Researcher: The target is an Rv3235 family protein from Arthrobacter, possibly a single domain of it.

Target sequence: MSQLKGQVHRLVQAIMEALNGSRPLQQLSRWMEPELFASLQLRRALVQESQEHFGRSRPSPYADAHVQSVHAQCPTSQIVEATAVVRCRKRTRAVAIRMEARRTSWIVTALEIG

Starting minibinder: DFFEVLIKNSKKGVSDLDLLEDGIEEAEAKGGKYKKIAEELKKILKEAQERTYEKNAPFFERNGISPEKLKKLVYERDN

Predicted complex (target, then binder):
């Protein structure tokens, strides 16, 4: 459980970094279902559009994001359900993540960022 | 333009609560023809908040985020 919790922590942190532009988004493509990755690409594009529109008058919604805590559980041996509390410059966010076992890895199959 | 992208992506289920609020504030400040945009974005924000809370509250609760904490994060947007 504690190793899995650490893996979720690092993954959520990487997702936040991709959304704030400090990590290449493509690094995440192998860790999530293609449709979910496509939705994340749209979200990053929206964040980029907002930065072009507002410039320095408004910070990125994901500026200075860091994961404060993670809770994870395995309803089955093939499924991970987890939540993270993520502090960003503007506010704290709740993140829900679901992962499913694949041959040699866990793949994100659902992601909700509040 | 930012408003157009924000509305289009929200209809695809890709939205951000902070960006919706930023858009509303900007559209209200501009007034005039932007009043309709502001009203559209307010409707989208309310639907996104309700979906986030109602759809996910049981998931968050069983995973350590109380309904009360989730409500604060989604609706009150505390720091």
């Amino acid at each position: 459980m504690s190793q899995l919790k650490g893996q979720v922590h690092r993954l959520v942190q990487a997702i936040m970094e991709a959304l704030n532009g400090s990590r290449p988004l493509q690094q995440l493509s192998r860790w999530m279902e293609p449709e979910l990755f496509a939705s994340l690409q749209l979200r990053r594009a929206l964040v980029q559009e907002s930065q072009e529109h507002f410039g320095r008058s408004r910070p990125s919604p994901y500026a200075d994001a860091h994961v404060q805590s993670v809770h994870a559980q395995c309803p089955t041996s093939q499924i991970v359900e987890a939540t993270a509390v993520v502090r960003c410059r503007k506010r704290t966010r709740a993140v829900a993540i679901r992962m499913e076992a694949r041959r040699t890895s866990w793949i994100v199959t659902a992601l909700e960022i509040g | 333009d930012f408003f157009e992208v924000l509305i289009k992506n929200s209809k695809k289920g890709v939205s951000d609560l902070d960006l919706l609020e930023d858009g509303i504030e900007e559209a209200e400040a501009k007034g005039g023809k932007y009043k309709k945009i502001a009203e559209e974005l307010k409707k989208i924000l309310k639907e996104a908040q309700e979906r986030t809370y109602e759809k996910n509250a049981p998931f968050f609760e069983r995973n350590g985020i109380s309904p009360e904490k989730l409500k604060k994060l989604v609706y009150e947007r505390d720091n």

Modeller: All structures and outcomes here are computed predictions of the interface, and none has been checked by experiment.

Researcher: What does L73G do, in the binder's fourth helix?

Modeller: The mutant ranks about level with the starting design, which remains the incumbent. Leu73 lies against the target's Thr92 and Ala94, and its backbone hydrogen-bonds to Arg91. Glycine only grazes this stretch, so those contacts appear dispensable.

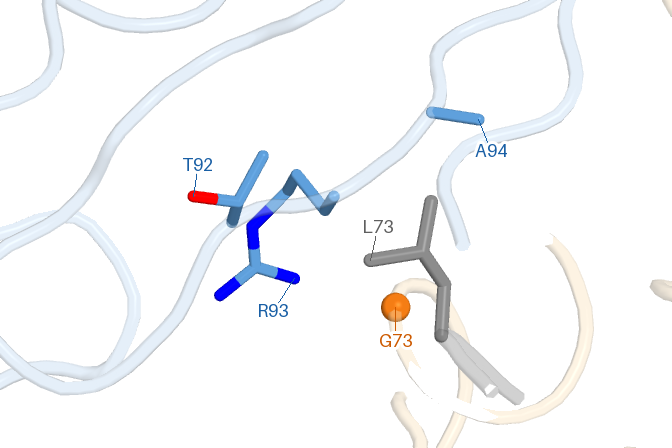
L73G beside target Thr92, Arg93 and Ala94, with the old side chain gray, the new one orange and target residues blue. These views use one predicted model apiece and draw its polar contacts as dashes; the description keeps to bonds found in a majority of the models.

Researcher: What about L6W in the first helix, with N63L in the third?

Modeller: That ranks far lower. Leu6 rests on the target's Leu46, whereas tryptophan makes only glancing contact, and nearby binder Leu19 loses Leu46 too. Leu63 gives up asparagine's hydrogen bonds to target Gln73 and Thr83 and lies against His71, Ala72 and Gln73. Either disturbed helix packing or lost hydrogen bonds could be responsible.

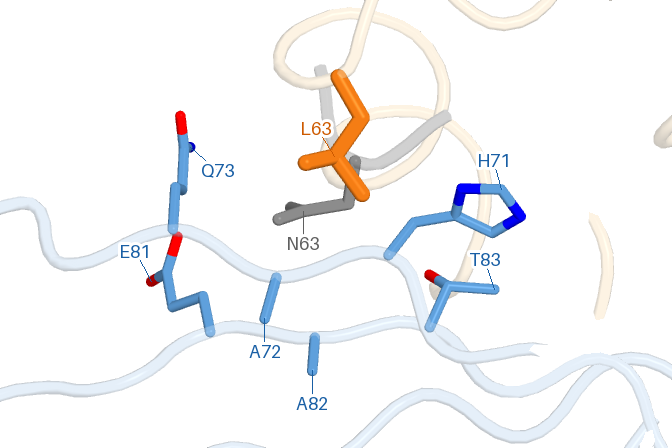
N63L among target His71, Ala72, Gln73, Glu81, Ala82 and Thr83.

Researcher: And F2Y with N9F, both in the first helix?

Modeller: The ranking hardly moves. Tyr2 keeps phenylalanine's contacts with target Ser50, His53 and Phe54 but loses Glu49. Phe9 settles against target Leu42, Ala45 and Leu46, where asparagine scarcely reached. Covering more of this greasy surface brings no net gain.

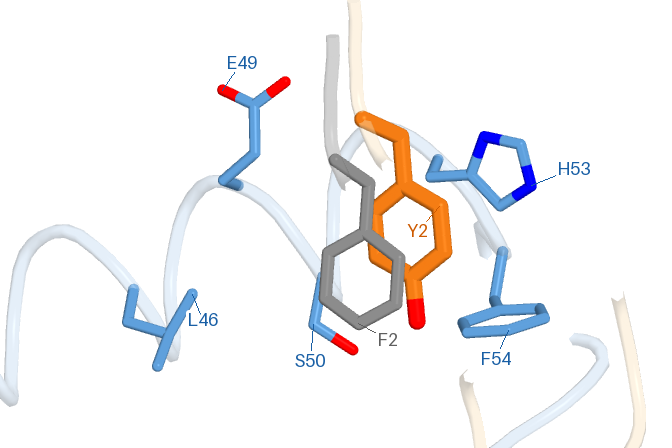
F2Y with target Leu46, Glu49, Ser50, His53 and Phe54.

Researcher: How does F3Y fare with D16R?

Modeller: It ranks far below the incumbent. Binder position 3 only brushes target His53 either way. Asp16, in the loop after the first helix, forms salt bridges with target Arg43 and Arg93. Arginine keeps a hydrogen bond to target Tyr62 but loses those bridges and brings positive charge close to Arg43. Repulsion is the likely cause, though the edit isn't tested alone.

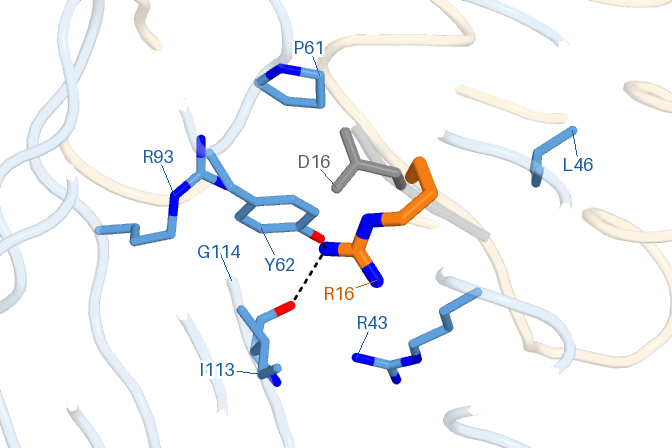
D16R near target Arg43, Pro61, Tyr62 and Arg93.

Researcher: Suppose the edits are R62K and N79Q.

Modeller: The rank is essentially unchanged. Arg62, in the binder's third helix, forms a salt bridge with target Glu81, while lysine leans on Gln73 instead. The binder's C-terminal residue merely skims target Arg87 in both forms. The bridge seems to count for little.

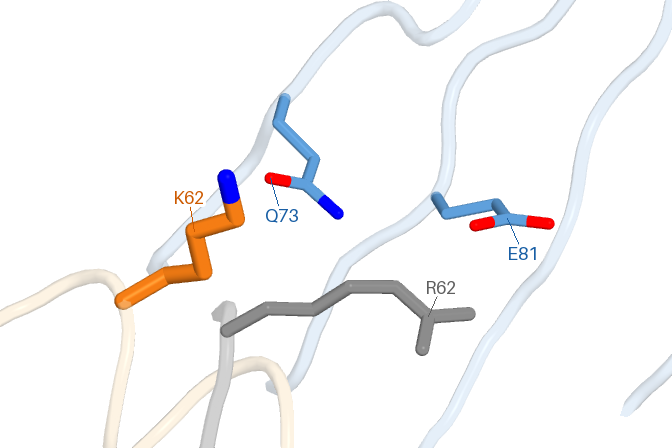
R62K with target Gln73 and Glu81.

Researcher: What happens with D16Y and L19R?

Modeller: This mutant ranks much lower. Leu19, in the second helix, normally nestles against target Leu46, Val47, Ser50 and Pro61. Neither new residue holds a lasting contact, and the binder shifts, with its Phe2 leaving target Glu49, Ser50 and His53. Removing an acid from among arginines and putting a charge on a hydrophobic patch could both hurt.

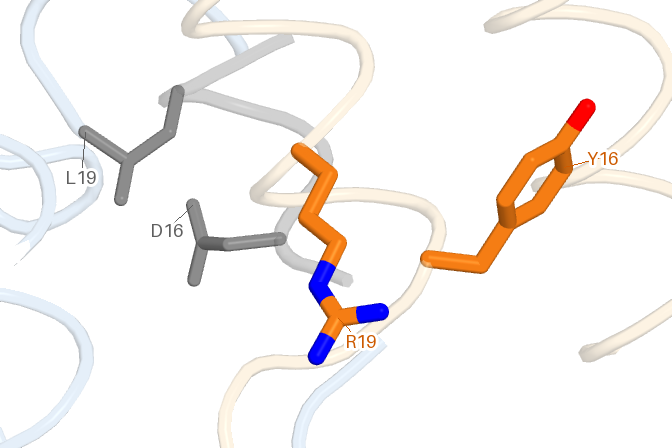
D16Y and L19R, with the old binder laid onto the new pose and no target residue near enough to draw.

Researcher: And I65L with L70F?

Modeller: They leave the rank about where it was. In the loop after the third helix, Ile65 touches target Thr83, a contact leucine loses. In the fourth helix, Phe70 reaches target Ala94 more fully than leucine did. The changes may offset each other, or both may be minor.

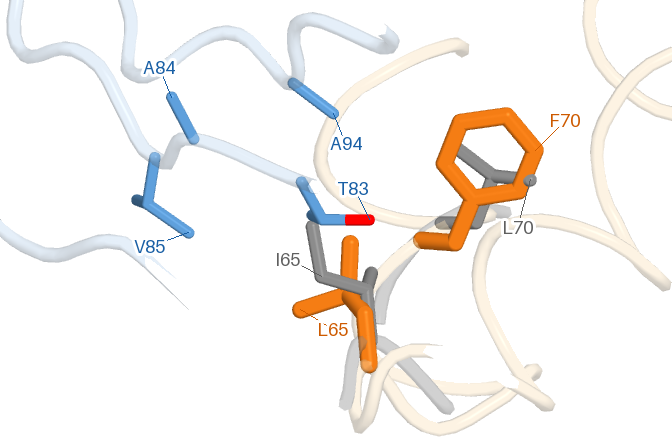
I65L and L70F near target Thr83, Ala84, Val85 and Ala94.

Researcher: What do N63D and N79D give?

Modeller: A similar rank again. Asp63 still hydrogen-bonds to target Gln73 and Thr83, and it touches His71 rather than Glu81. Asp79 finds no stable partner. An acid seems able to stand in for the amide at binder position 63.

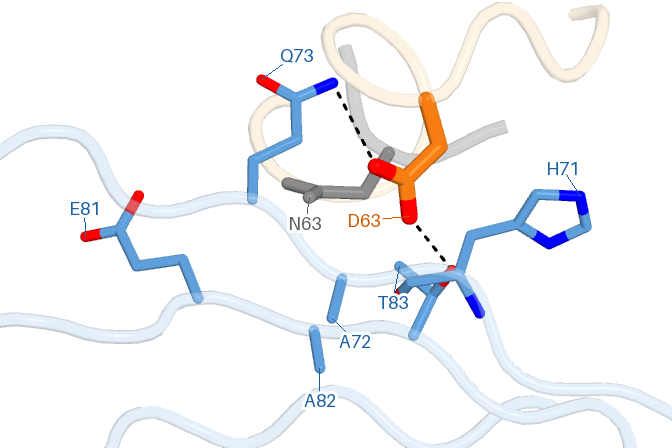
N63D among target His71, Gln73, Glu81 and Thr83.

Researcher: How about N63K alone?

Modeller: It ranks alongside the incumbent. Lysine abandons the hydrogen bonds to target Gln73 and Thr83, lying against His71 and bonding to the backbone of Ala72 instead. Asparagine's particular bonds therefore look replaceable.

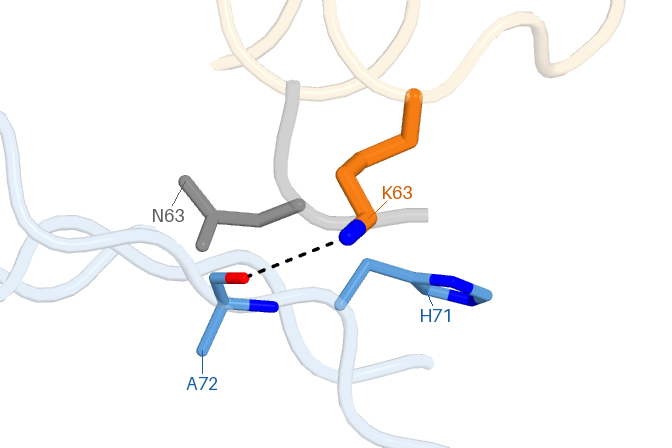
N63K beside target His71 and Ala72, with the old binder laid onto the new pose.

Researcher: What of V5I with D16L?

Modeller: The mutant ranks far lower. Its placement is too uncertain for new contacts to be read. Val5 originally touches target Glu49, and isoleucine is a modest change, whereas leucine cannot make Asp16's salt bridges or its hydrogen bond to target Tyr62. That makes D16L the likelier cause.

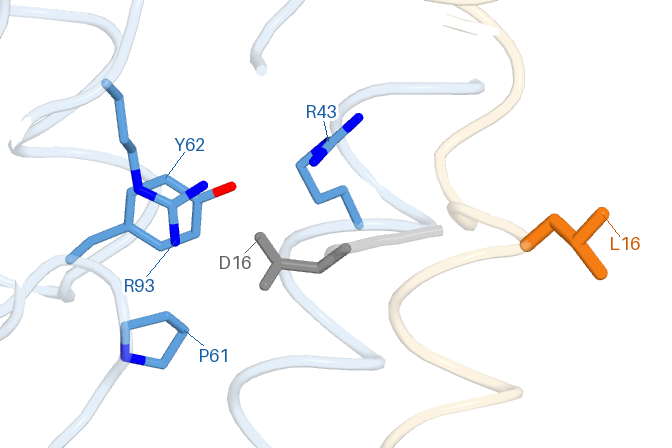
D16L laid onto the earlier design's pose, near target Arg43, Pro61, Tyr62 and Arg93.

Researcher: What does E21R do in the second helix?

Modeller: It ranks higher and becomes the incumbent. Glu21 has no consistent partner, and arginine sits near target Arg91, a like charge, which doesn't explain the gain. Elsewhere, binder Asp16 trades its bridge with target Arg43 for one with Arg91, and binder Arg77 no longer crowds Arg91. The benefit may be indirect.

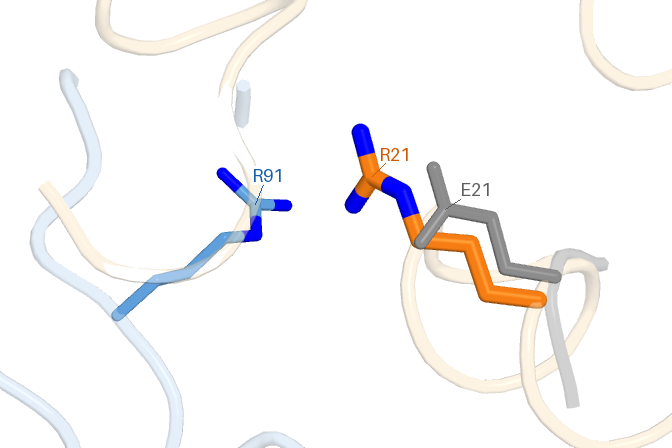
E21R beside target Arg91.

Researcher: On that background, what about L6K with D16E?

Modeller: The pair ranks far lower. Glu16 retains aspartate's contacts with target Pro61 and Tyr62 and its bridges to Arg91 and Arg93. Leu6 by now only grazes target Leu46, and lysine just grazes Ser50, so the contacts offer little explanation. Both mutants replacing Leu6 fall sharply, hinting that it supports the binder's own helix packing.

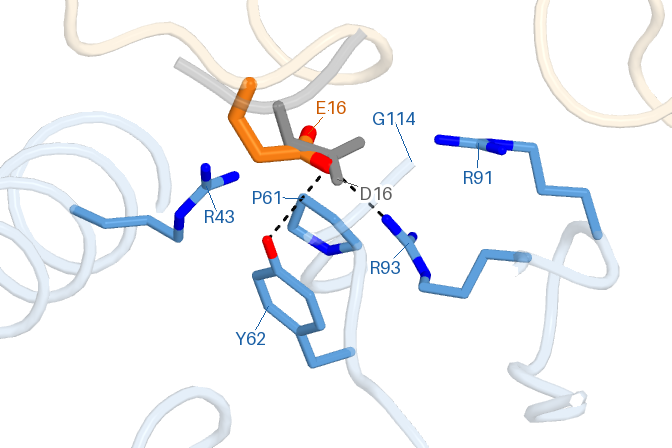
D16E with target Arg43, Pro61, Tyr62, Arg91 and Arg93.

Researcher: And S15F with N63L?

Modeller: This ranks higher, and both edits enter the incumbent. In the binder's loop, Phe15 gains a hydrogen bond to target Arg43, though through its backbone, and Asp16 switches from Arg91 back to Arg43. Leu63 exchanges hydrogen bonds for broad contact with target His71, Ala72, Gln73, Ala82 and Thr83, plausibly a good fit to these strands. Neither edit can take sole credit, but the result casts more suspicion on L6W for the earlier drop.

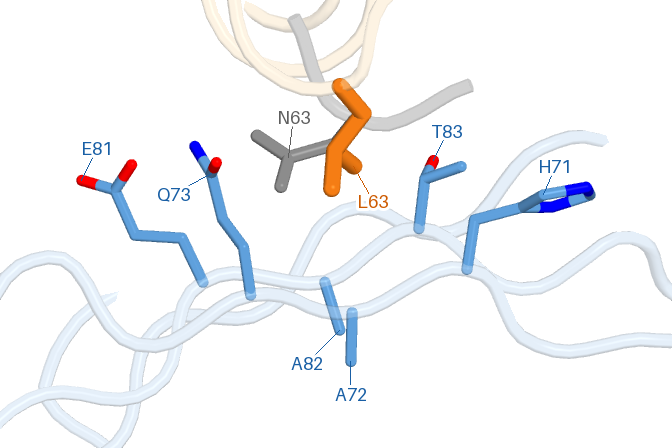
N63L with target His71, Ala72, Gln73, Glu81, Ala82 and Thr83.

Researcher: What if D16E comes with N56M?

Modeller: The mutant ranks higher and takes over as incumbent. Glu16 bridges target Arg91 and Arg93, where aspartate bridged Arg43 and Arg93, and loses the hydrogen bond to Tyr62. In the third helix, Asn56 only skims the target's strands, whereas the longer, nonpolar methionine lies against Ala94, Val95, Glu112 and Ile113. That packing may drive the gain, though it isn't isolated. Glutamate is evidently acceptable at position 16, pointing to L6K in the earlier pair.

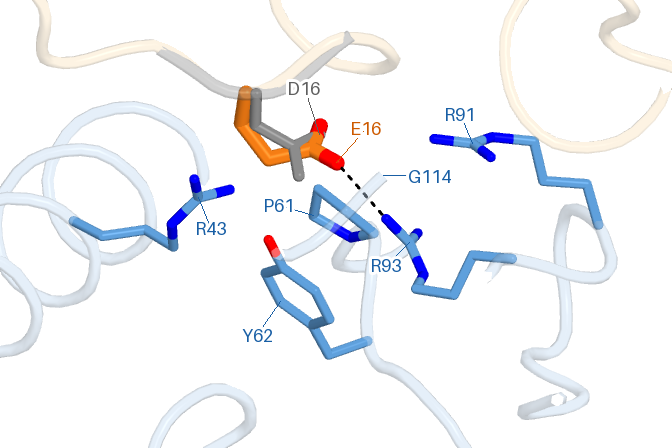
D16E near target Arg43, Pro61, Tyr62, Arg91 and Arg93.

Researcher: How does R62E compare?

Modeller: It ranks about the same, so the incumbent stays. Reversing the charge removes the bridge to target Glu81 and leaves only a faint touch on Gln73. As with lysine, that bridge appears unnecessary.

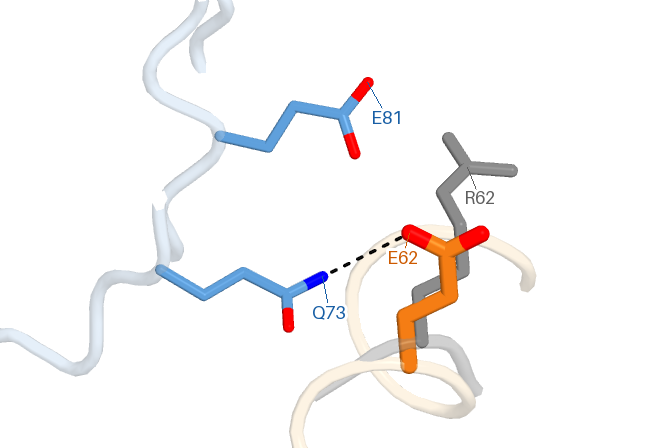
R62E with target Gln73 and Glu81.

Researcher: And N79H?

Modeller: There is no real change in rank, and it isn't kept. Asn79's backbone hydrogen-bonds to target Arg87, while histidine makes no persistent contact. The binder's tail seems to contribute little.

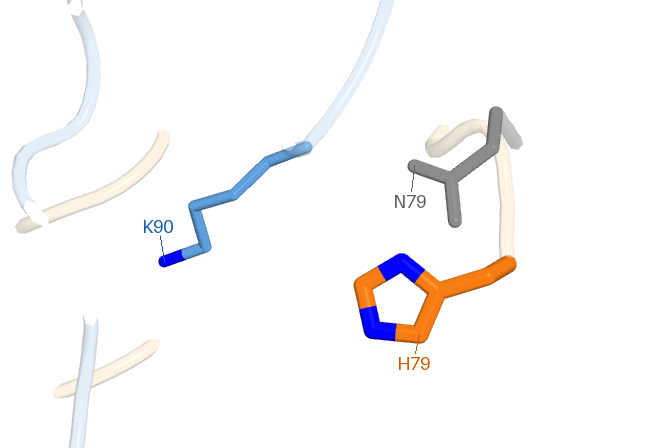
N79H near target Lys90, with the old binder laid onto the new pose.

Researcher: Which design is best overall?

Modeller: The one carrying S15F, D16E, E21R, N56M and N63L. It ranks far higher than the start, with a confidently predicted interface.

Final sequence: DFFEVLIKNSKKGVFELDLLRDGIEEAEAKGGKYKKIAEELKKILKEAQERTYEKMAPFFERLGISPEKLKKLVYERDN

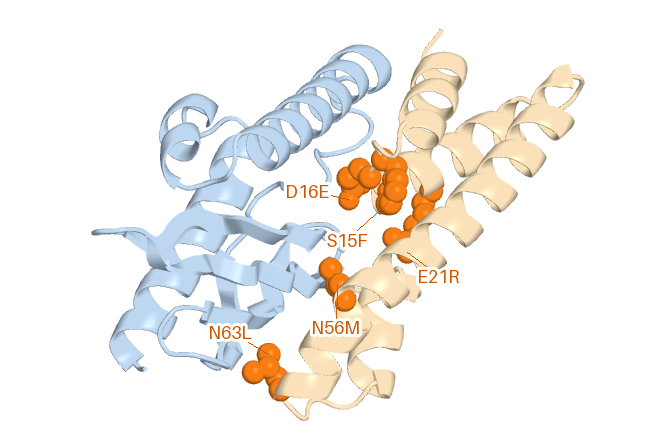
The whole final complex, with the target pale blue, the binder pale orange and side chains that differ from the start as orange spheres.

Researcher: What does this target want from a binder?

Modeller: The predictions favor acids facing its basic residues. Aspartate or glutamate at binder position 16 pairs with target Arg93 and either Arg43 or Arg91. Binder Asp18, Asp22 and Glu25, never edited, add bridges across target Arg58, Lys90, Arg91 and Arg93.

They also favor hydrophobic side chains on two surfaces. Binder Leu19 and Phe2 cover the target helix from Leu46 to Phe54, while Met56, Phe59, Phe60 and Leu63 cover the strands around Thr83 and Ala94. Arg21 helps for unclear reasons, and binder positions 62, 73 and 79 tolerate the changes tried.

The edits to avoid are removing the acid at 16, putting a charge at 19, and replacing Leu6 with a bulky or charged residue, although each of those warnings rests on paired edits.